Target, a DddA-like double-stranded DNA deaminase toxin from Allokutzneria (possibly a single domain): MSLRSEVADAARRAVAALPVELVDAAEDAIDSAATHWQHATQGGLDDAVSEVHTRFEAVKDDLHAVRQLLAQVPVRVEAWIAGLGGHRVPDGSPTVAEPPDHTTLAPTQAERAQLFERARAELPVPLDHGRTSGAWVAPDGTVVPLVSGENSRWFGVAAKHAQALGLCRPIAPPTLARHVEIQFAMRMREMTAARPPGAEPMRETIVINRKPCGIDPPPQDLSCDKHLAVFLPPGAELTVVVRDGSSYTYRGVEQ

Starting design, an 87-residue minibinder: MFLDEASFTLGSILSRFAKALNEFFSFFDDDDDDDDDDDDDGDDRRRLLDEFLDIWYPLLRAMSRAAASVDGLFAAIARRRRRRRRR

A model of the two together, with the target as the first chain:
Amino acid sequence: MSLRSEVADAARRAVAALPVELVDAAEDAIDSAATHWQHATQGGLDDAVSEVHTRFEAVKDDLHAVRQLLAQVPVRVEAWIAGLGGHRVPDGSPTVAEPPDHTTLAPTQAERAQLFERARAELPVPLDHGRTSGAWVAPDGTVVPLVSGENSRWFGVAAKHAQALGLCRPIAPPTLARHVEIQFAMRMREMTAARPPGAEPMRETIVINRKPCGIDPPPQDLSCDKHLAVFLPPGAELTVVVRDGSSYTYRGVEQ
Amino acid sequence: MFLDEASFTLGSILSRFAKALNEFFSFFDDDDDDDDDDDDDGDDRRRLLDEFLDIWYPLLRAMSRAAASVDGLFAAIARRRRRRRRR
């Protein structure tokens, strides 16, 4: 997925968070308060009554301006997204990058393991300052690429969870939310929620091209090695295999 | 009664808006643990952020003004209530 596509998705998420219904509620509350004030002070001519009337009108004007801007922001954001264009449209590339063949039955456990070993061998050597790369082989045989950073929806999901656990500074999410294994744990929570009640806890394996952070070596306070268990679904198991063959297994905390 | 509801609702709007923008800012404020930024890549991200913020600043200013207007209304009502209680 390109940088521009991921920026567009993030911008649309910000627009989707706009609390339009709360502005409706605020306007209704102010109109109600103004009506009650006018009724309670009907015929009053003192300066204090007149000042409050003026203040009500100012609030109504200001809320009207907020409503107009709330209506404009989505339009301006979509125009901004459209203006991200300026590169050549890729021609012909999608026909070369076919998805896995979907006409076959789900792979056996052995076939899935072979796909996993191929994915591990194909991971790039990590660049000194590059993002972590990984892969997950889904039960249907699809090889899902995993990349660290803030470019997937799982970053936001992980950041919210970290904030709820008190694992972040007040004004910024922790770097944990950028990590492949943390984001995958949040994907496991979503998959678990979609399963029938009483289903056995999920057990999954991913491969990544770096060791989980906090293993080699400190600092340990907000490391994946220390905290992955509280991101996993309770009772679930995630095995993280490193490109070099080492592996680390984590269990979700019950409670 | 109704004024308290309006004040609470405006505070809730401001809180949710600040939270949404903070999450977006965090998307653009990349971590330092897995990259020393290449100057070209960092400049593009900052430019995109500045352009995006220019869309949102008028809304931020309008919401701040609305909150101040509600505060002024509250103060005016409180002053009138104090005068009437002195009788």

The site is a mostly helical, largely nonpolar surface. The binder's first helix follows the target from Glu6 to His36, while its second covers target Trp37 and the stretch from Ala48 to Trp80. Target Glu21, Glu51 and Asp62 provide polar contacts. All structures and outcomes here are a model's predictions, plausible but untested by experiment. Each trial mutates the parent, meaning the best design so far.

## Trial 1: Positions 2 and 34

What happens on mutating phenylalanine 2 to methionine and aspartate 34 to asparagine? The predicted effect is neutral, so the parent stays. Binder Phe2 rests against target Ser32, Ala33 and His36, whereas Met2 keeps only Ser32, suggesting that the ring is dispensable. Binder position 34, in the loop, has no lasting contact either way.

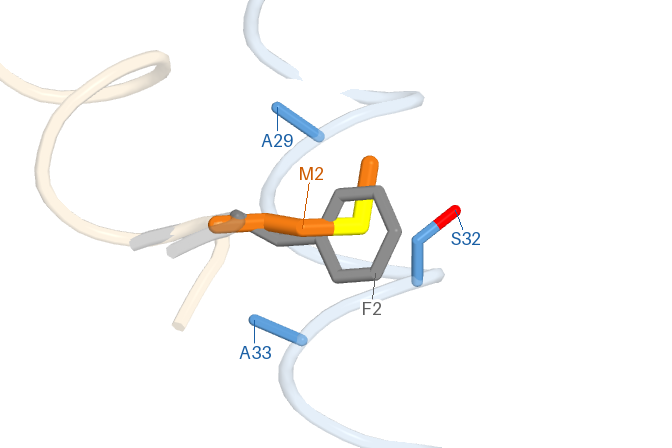
Phenylalanine 2 to methionine, with the old side chain gray, the new one orange, and target Ala29, Ser32 and Ala33 blue. Each close-up shows one of several predicted models, with close polar atoms joined by dashes; the description keeps to bonds found in a majority of the models.

## Trial 2: Positions 12 and 66

How do serine 12 to aspartate and alanine 66 to leucine fare? The modelled interface holds level, and neither is kept. Binder Leu66 reaches beyond target Asp62 to Leu63 and Val66, but binder Arg65 stops packing against Asp62, perhaps cancelling the gain. Binder position 12 still only grazes target Leu22.

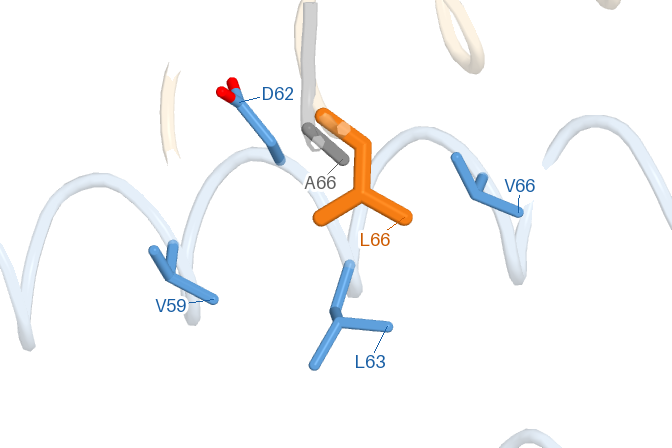
Alanine 66 to leucine, with target Val59, Asp62, Leu63 and Val66.

## Trial 3: Positions 31 and 33

What follows from aspartate 31 to phenylalanine and aspartate 33 to glycine? Predicted stability is about the same, and the parent stands. Neither loop aspartate engages the target steadily. Binder Phe31 finds target Val7 while Gly33 stays free, so an added nonpolar contact need not bring a benefit.

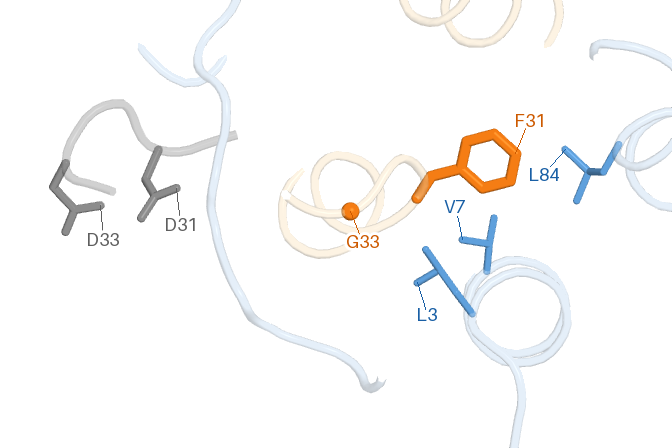
Aspartate 31 to phenylalanine and aspartate 33 to glycine, with target Leu3, Val7 and Leu84.

## Trial 4: Positions 3 and 55

What about leucine 3 to methionine with isoleucine 55 to leucine? The pair is predicted to make little difference and is dropped. Binder Met3 retains target Ala33. Binder Leu55 gives up target Arg76 but still covers Val77 and Trp80, plausibly preserving the packing that matters.

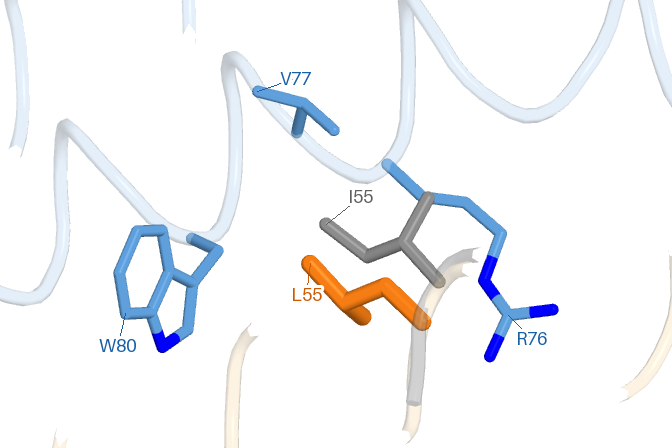
Isoleucine 55 to leucine, with target Arg76, Val77 and Trp80.

## Trial 5: Positions 13 and 80

How does the complex respond to isoleucine 13 to leucine and arginine 80 to phenylalanine? Its modelled stability is essentially unchanged, and the parent remains. Binder Leu13 keeps target Pro19, Leu22 and Val23. Binder Phe80 meets target Trp37, Ala48 and Val49 as arginine does, suggesting that either a ring or arginine's hydrocarbon stem can cover this patch.

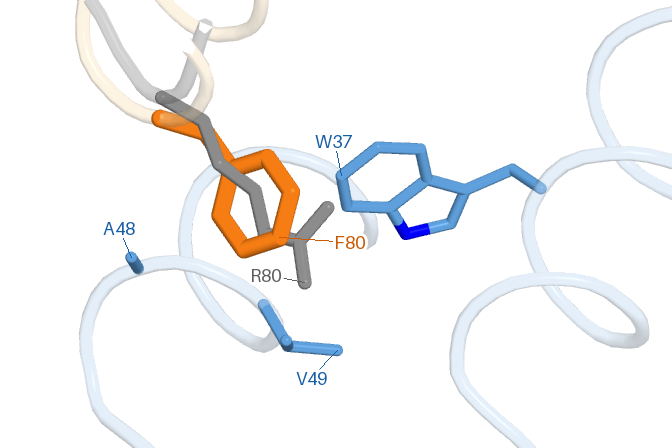
Arginine 80 to phenylalanine, with target Trp37, Ala48 and Val49.

## Trial 6: Positions 34 and 73

What comes of aspartate 34 to serine and leucine 73 to isoleucine? The predicted effect is neutral, and neither carries forward. Binder Ile73 holds target Arg55 and Phe56 but loses Val59, a loss the shifted pose apparently tolerates. Binder position 34 still lacks a steady partner.

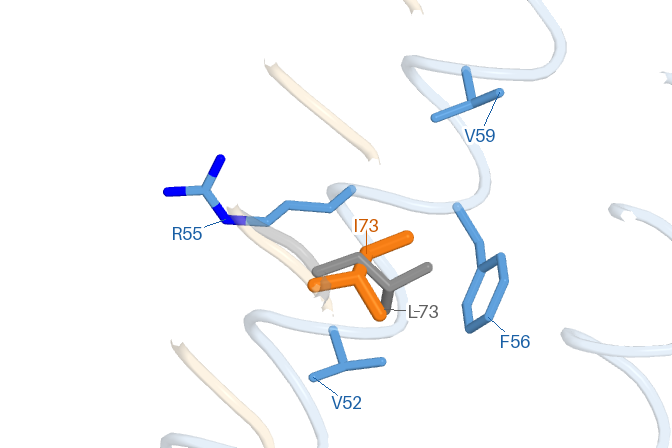
Leucine 73 to isoleucine, with target Val52, Arg55, Phe56 and Val59.

## Trial 7: Positions 48 and 55

What do leucine 48 to methionine and isoleucine 55 to glutamine do? The modelled interface deteriorates sharply, so both are discarded. Each position loses target Trp80: binder Met48 moves to target Leu3 and Val7, while Gln55 also loses target Arg76 and keeps only Val77. Uncovering the tryptophan and placing an amide on a nonpolar patch may both contribute.

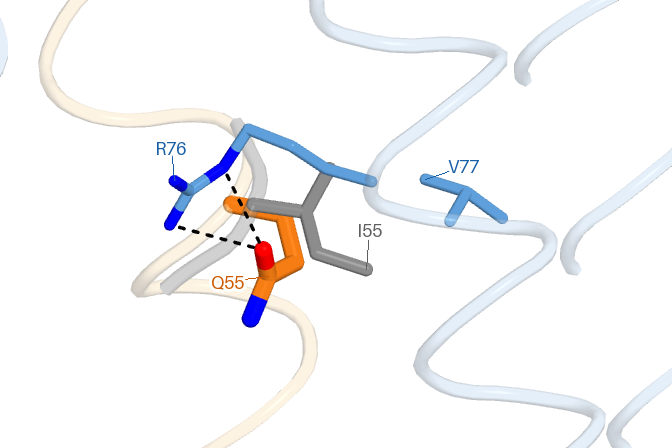
Isoleucine 55 to glutamine, with target Arg76 and Val77.

## Trial 8: Positions 58 and 63

Where do proline 58 to phenylalanine and methionine 63 to glutamine lead? They are predicted to destabilize the complex greatly, and the parent stays. In the parent, Pro58 touches target Leu69 and Met63 touches target Val66. The variant cannot be placed reliably, so blaming the ring's bulk or the amide's polarity would be guesswork.

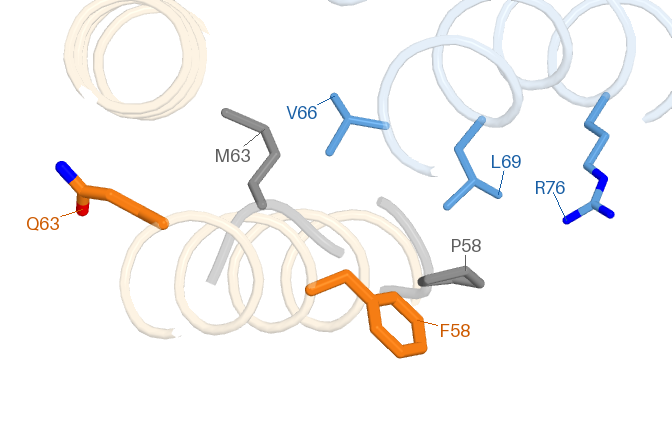
Proline 58 to phenylalanine and methionine 63 to glutamine, overlaid on the parent's pose beside target Val66, Leu69 and Arg76.

## Trial 9: Positions 22 and 36

What results from asparagine 22 to aspartate and aspartate 36 to asparagine? The modelled interface is about as good as before, and neither is adopted. Both binder positions lack steady target contacts before and after, which probably explains why moving the charge matters little.

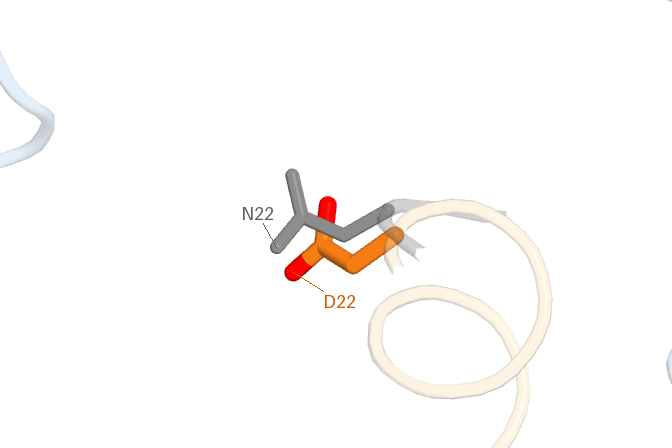
Asparagine 22 to aspartate, with no target residue near enough to draw.

## Trial 10: Positions 27 and 76

How do phenylalanine 27 to leucine and alanine 76 to glutamate compare with the parent? The predicted effect is negative, and both are dropped. Binder Leu27 keeps target Val7 and Ala10 but loses Glu6. Where binder Ala76 sits against target Glu51, Glu76 brings a like charge. Repulsion is a plausible cost, despite a new contact with target Arg55.

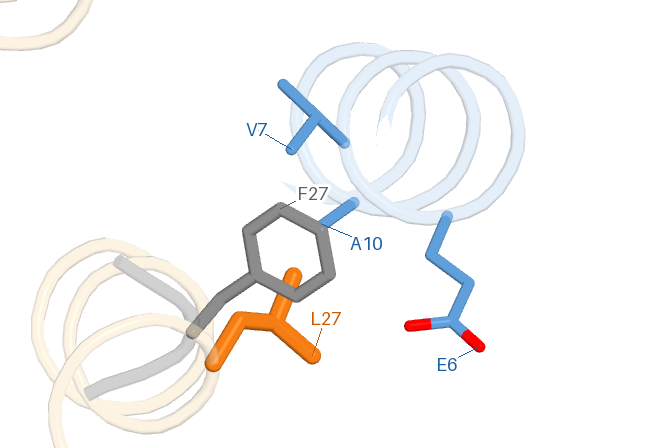
Phenylalanine 27 to leucine, with target Glu6, Val7 and Ala10.

## Trial 11: Positions 17 and 22

What happens with phenylalanine 17 to threonine and asparagine 22 to methionine? The modelled interface improves, and this becomes the parent. Binder Phe17 presses on target Leu18, whereas Thr17 only brushes Leu18 and Pro19. Binder position 22, previously free, now meets target Ile171, as does binder Ala18. The smaller threonine may let the helix resettle, or methionine may add useful packing; the trial cannot separate these.

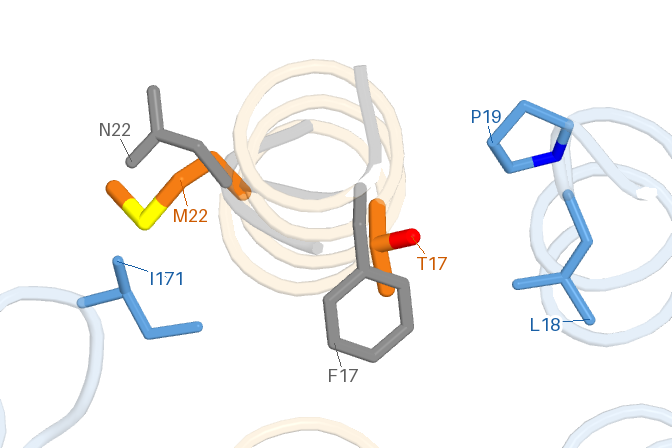
Phenylalanine 17 to threonine and asparagine 22 to methionine, with target Leu18, Pro19 and Ile171.

## Trial 12: Positions 55 and 58

What is the effect of isoleucine 55 to methionine and proline 58 to tyrosine? It is predicted to be strongly negative, so the parent stands. Binder Met55 retains target Arg76 and Val77 but loses Val73 and Trp80, while Tyr58 still touches target Leu69. Together with trials 7 and 8, this suggests a region sensitive to side-chain shape, though neither mutation is tested alone.

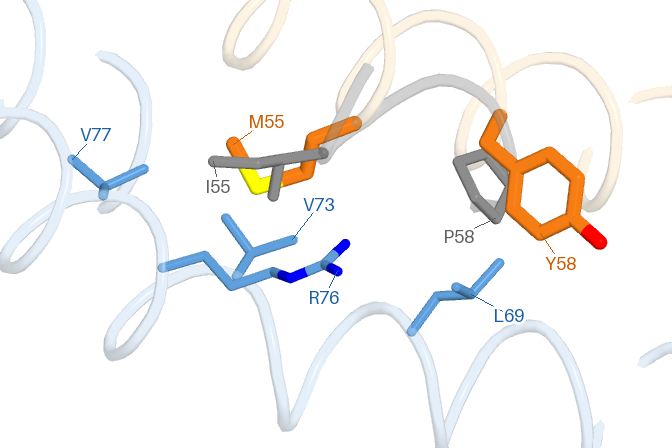
Isoleucine 55 to methionine and proline 58 to tyrosine, with target Leu69, Val73, Arg76 and Val77.

## Trial 13: Positions 2 and 27

How do phenylalanine 2 to alanine and phenylalanine 27 to alanine fare? Predicted stability hardly moves, and the parent is retained. Binder Ala2 keeps target Ala33 but loses Ser32 and His36. Binder Ala27 leaves target Glu6 and Val7 and merely skims Ala10. Neither ring appears essential, which points toward binder Glu76 as the liability in trial 10.

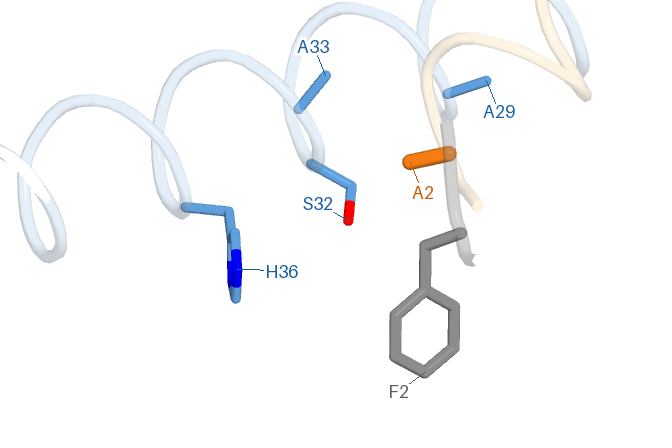
Phenylalanine 2 to alanine, with target Ala29, Ser32, Ala33 and His36.

## Trial 14: Positions 3 and 77

What follows from leucine 3 to arginine and isoleucine 77 to leucine? The pair is predicted to destabilize the complex and is set aside. Binder Arg3 abandons target Ala33, and binder Leu77 keeps target Trp37 and Val52 but loses Phe56. Either the charge beside a nonpolar surface or the altered branching could be responsible.

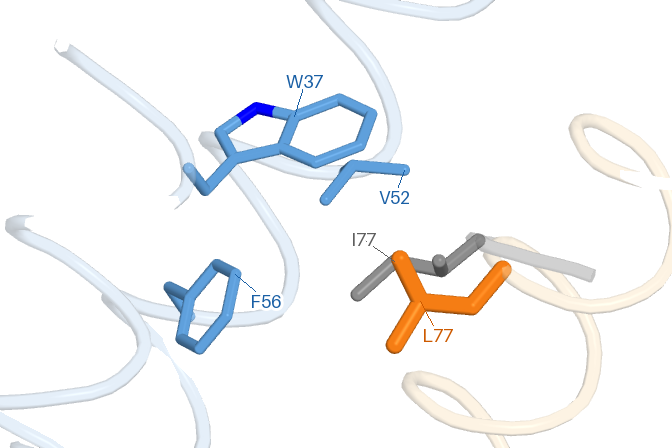
Isoleucine 77 to leucine, with target Trp37, Val52 and Phe56.

## Trial 15: Positions 13 and 59

What comes of isoleucine 13 to leucine and leucine 59 to alanine? The predicted effect is positive, making this the parent. Binder Leu13 keeps target Pro19 and Leu22 but loses Val23; binder Ala59 keeps target Leu69 and Leu70 but loses Val73. Meanwhile binder Thr9, Leu10 and Met63 gain target Ala25, Ala26 and Leu70, respectively. Alanine may let neighbors fit more closely, although Leu13, part of a neutral pair in trial 5, could also contribute.

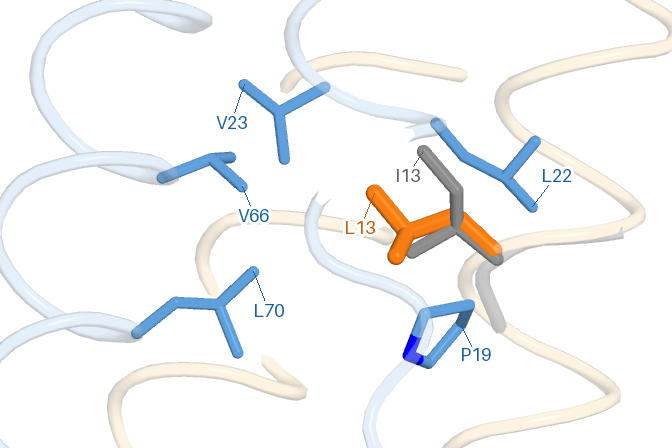
Isoleucine 13 to leucine, with target Pro19, Leu22, Val23, Val66 and Leu70.

## Trial 16: Positions 6 and 27

What about alanine 6 to asparagine with phenylalanine 27 to alanine? The modelled interface deteriorates, and neither is kept. Binder Asn6 trades target Ile30 for Ala29 and a hydrogen bond to the Ala26 backbone. Binder Ala27 loses the ring's packing on target Glu6, Val7 and Ala10. Since an earlier parent tolerates Ala27 in trial 13, the larger, polar Asn6 is the likelier cause.

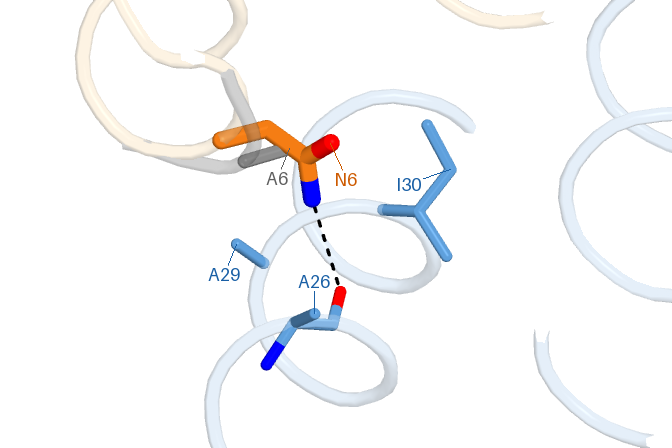
Alanine 6 to asparagine, with target Ala26, Ala29 and Ile30.

## Trial 17: Positions 5 and 51

What do glutamate 5 to valine and glutamate 51 to tryptophan do? They are predicted to destabilize the complex, so the parent stays. Glancing contacts become fuller ones, with binder Val5 against target Ala29 and binder Trp51 against target Val77 and Trp80. However, binder Leu48 loses its backbone hydrogen bond to target Trp80, and binder Phe52 and Ala59 lose target Val77 and Leu69, respectively. The bulky ring may displace better contacts.

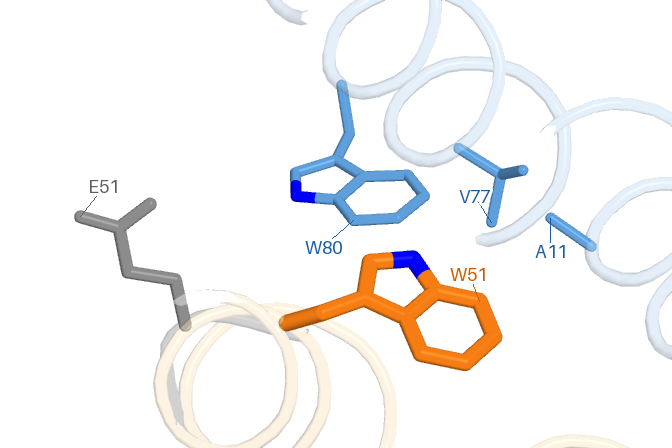
Glutamate 51 to tryptophan, with target Ala11, Val77 and Trp80.

## What this target wants

The best design comes from trial 15 and is predicted to form a far better interface than the start. It carries isoleucine 13 to leucine, phenylalanine 17 to threonine, asparagine 22 to methionine and leucine 59 to alanine.

Its sequence: MFLDEASFTLGSLLSRTAKALMEFFSFFDDDDDDDDDDDDDGDDRRRLLDEFLDIWYPALRAMSRAAASVDGLFAAIARRRRRRRRR

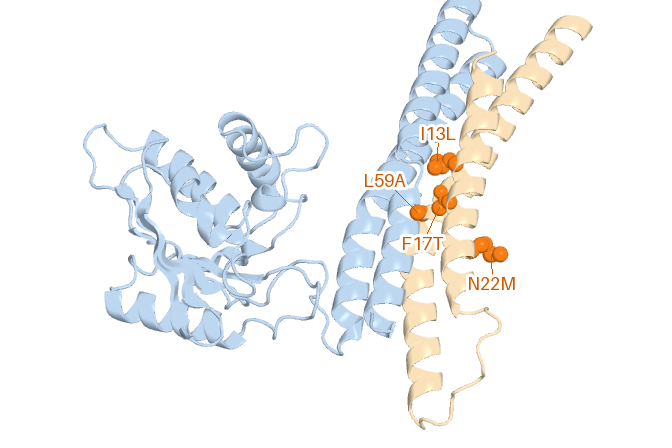
The final complex, with the target pale blue, the binder pale orange and the mutated side chains as orange spheres.

The predictions favor closely fitted nonpolar faces on both helices. Binder Leu48, Phe52, Ile55 and Trp56 cover the patch around target Val73, Val77 and Trp80, and position 55 appears to need isoleucine or leucine. Binder Leu73 and Ile77 cover target Val52 and Phe56. Binder Arg16, Arg65, Arg79 and Arg80 form modelled salt bridges with target Glu21, Asp62, Glu51 and Asp46, respectively, though none is tested alone.

On the binder, the predictions also favor Thr17 paired with Met22, Ala59 paired with Leu13, and retaining Ala6, Pro58, Met63 and a nonpolar residue at 3. The rings at 2 and 27 seem optional. Judging from paired mutations, the things to avoid are polar side chains at 6 and 55, large rings at 51 and 58, and a negative charge at 76 beside target Glu51.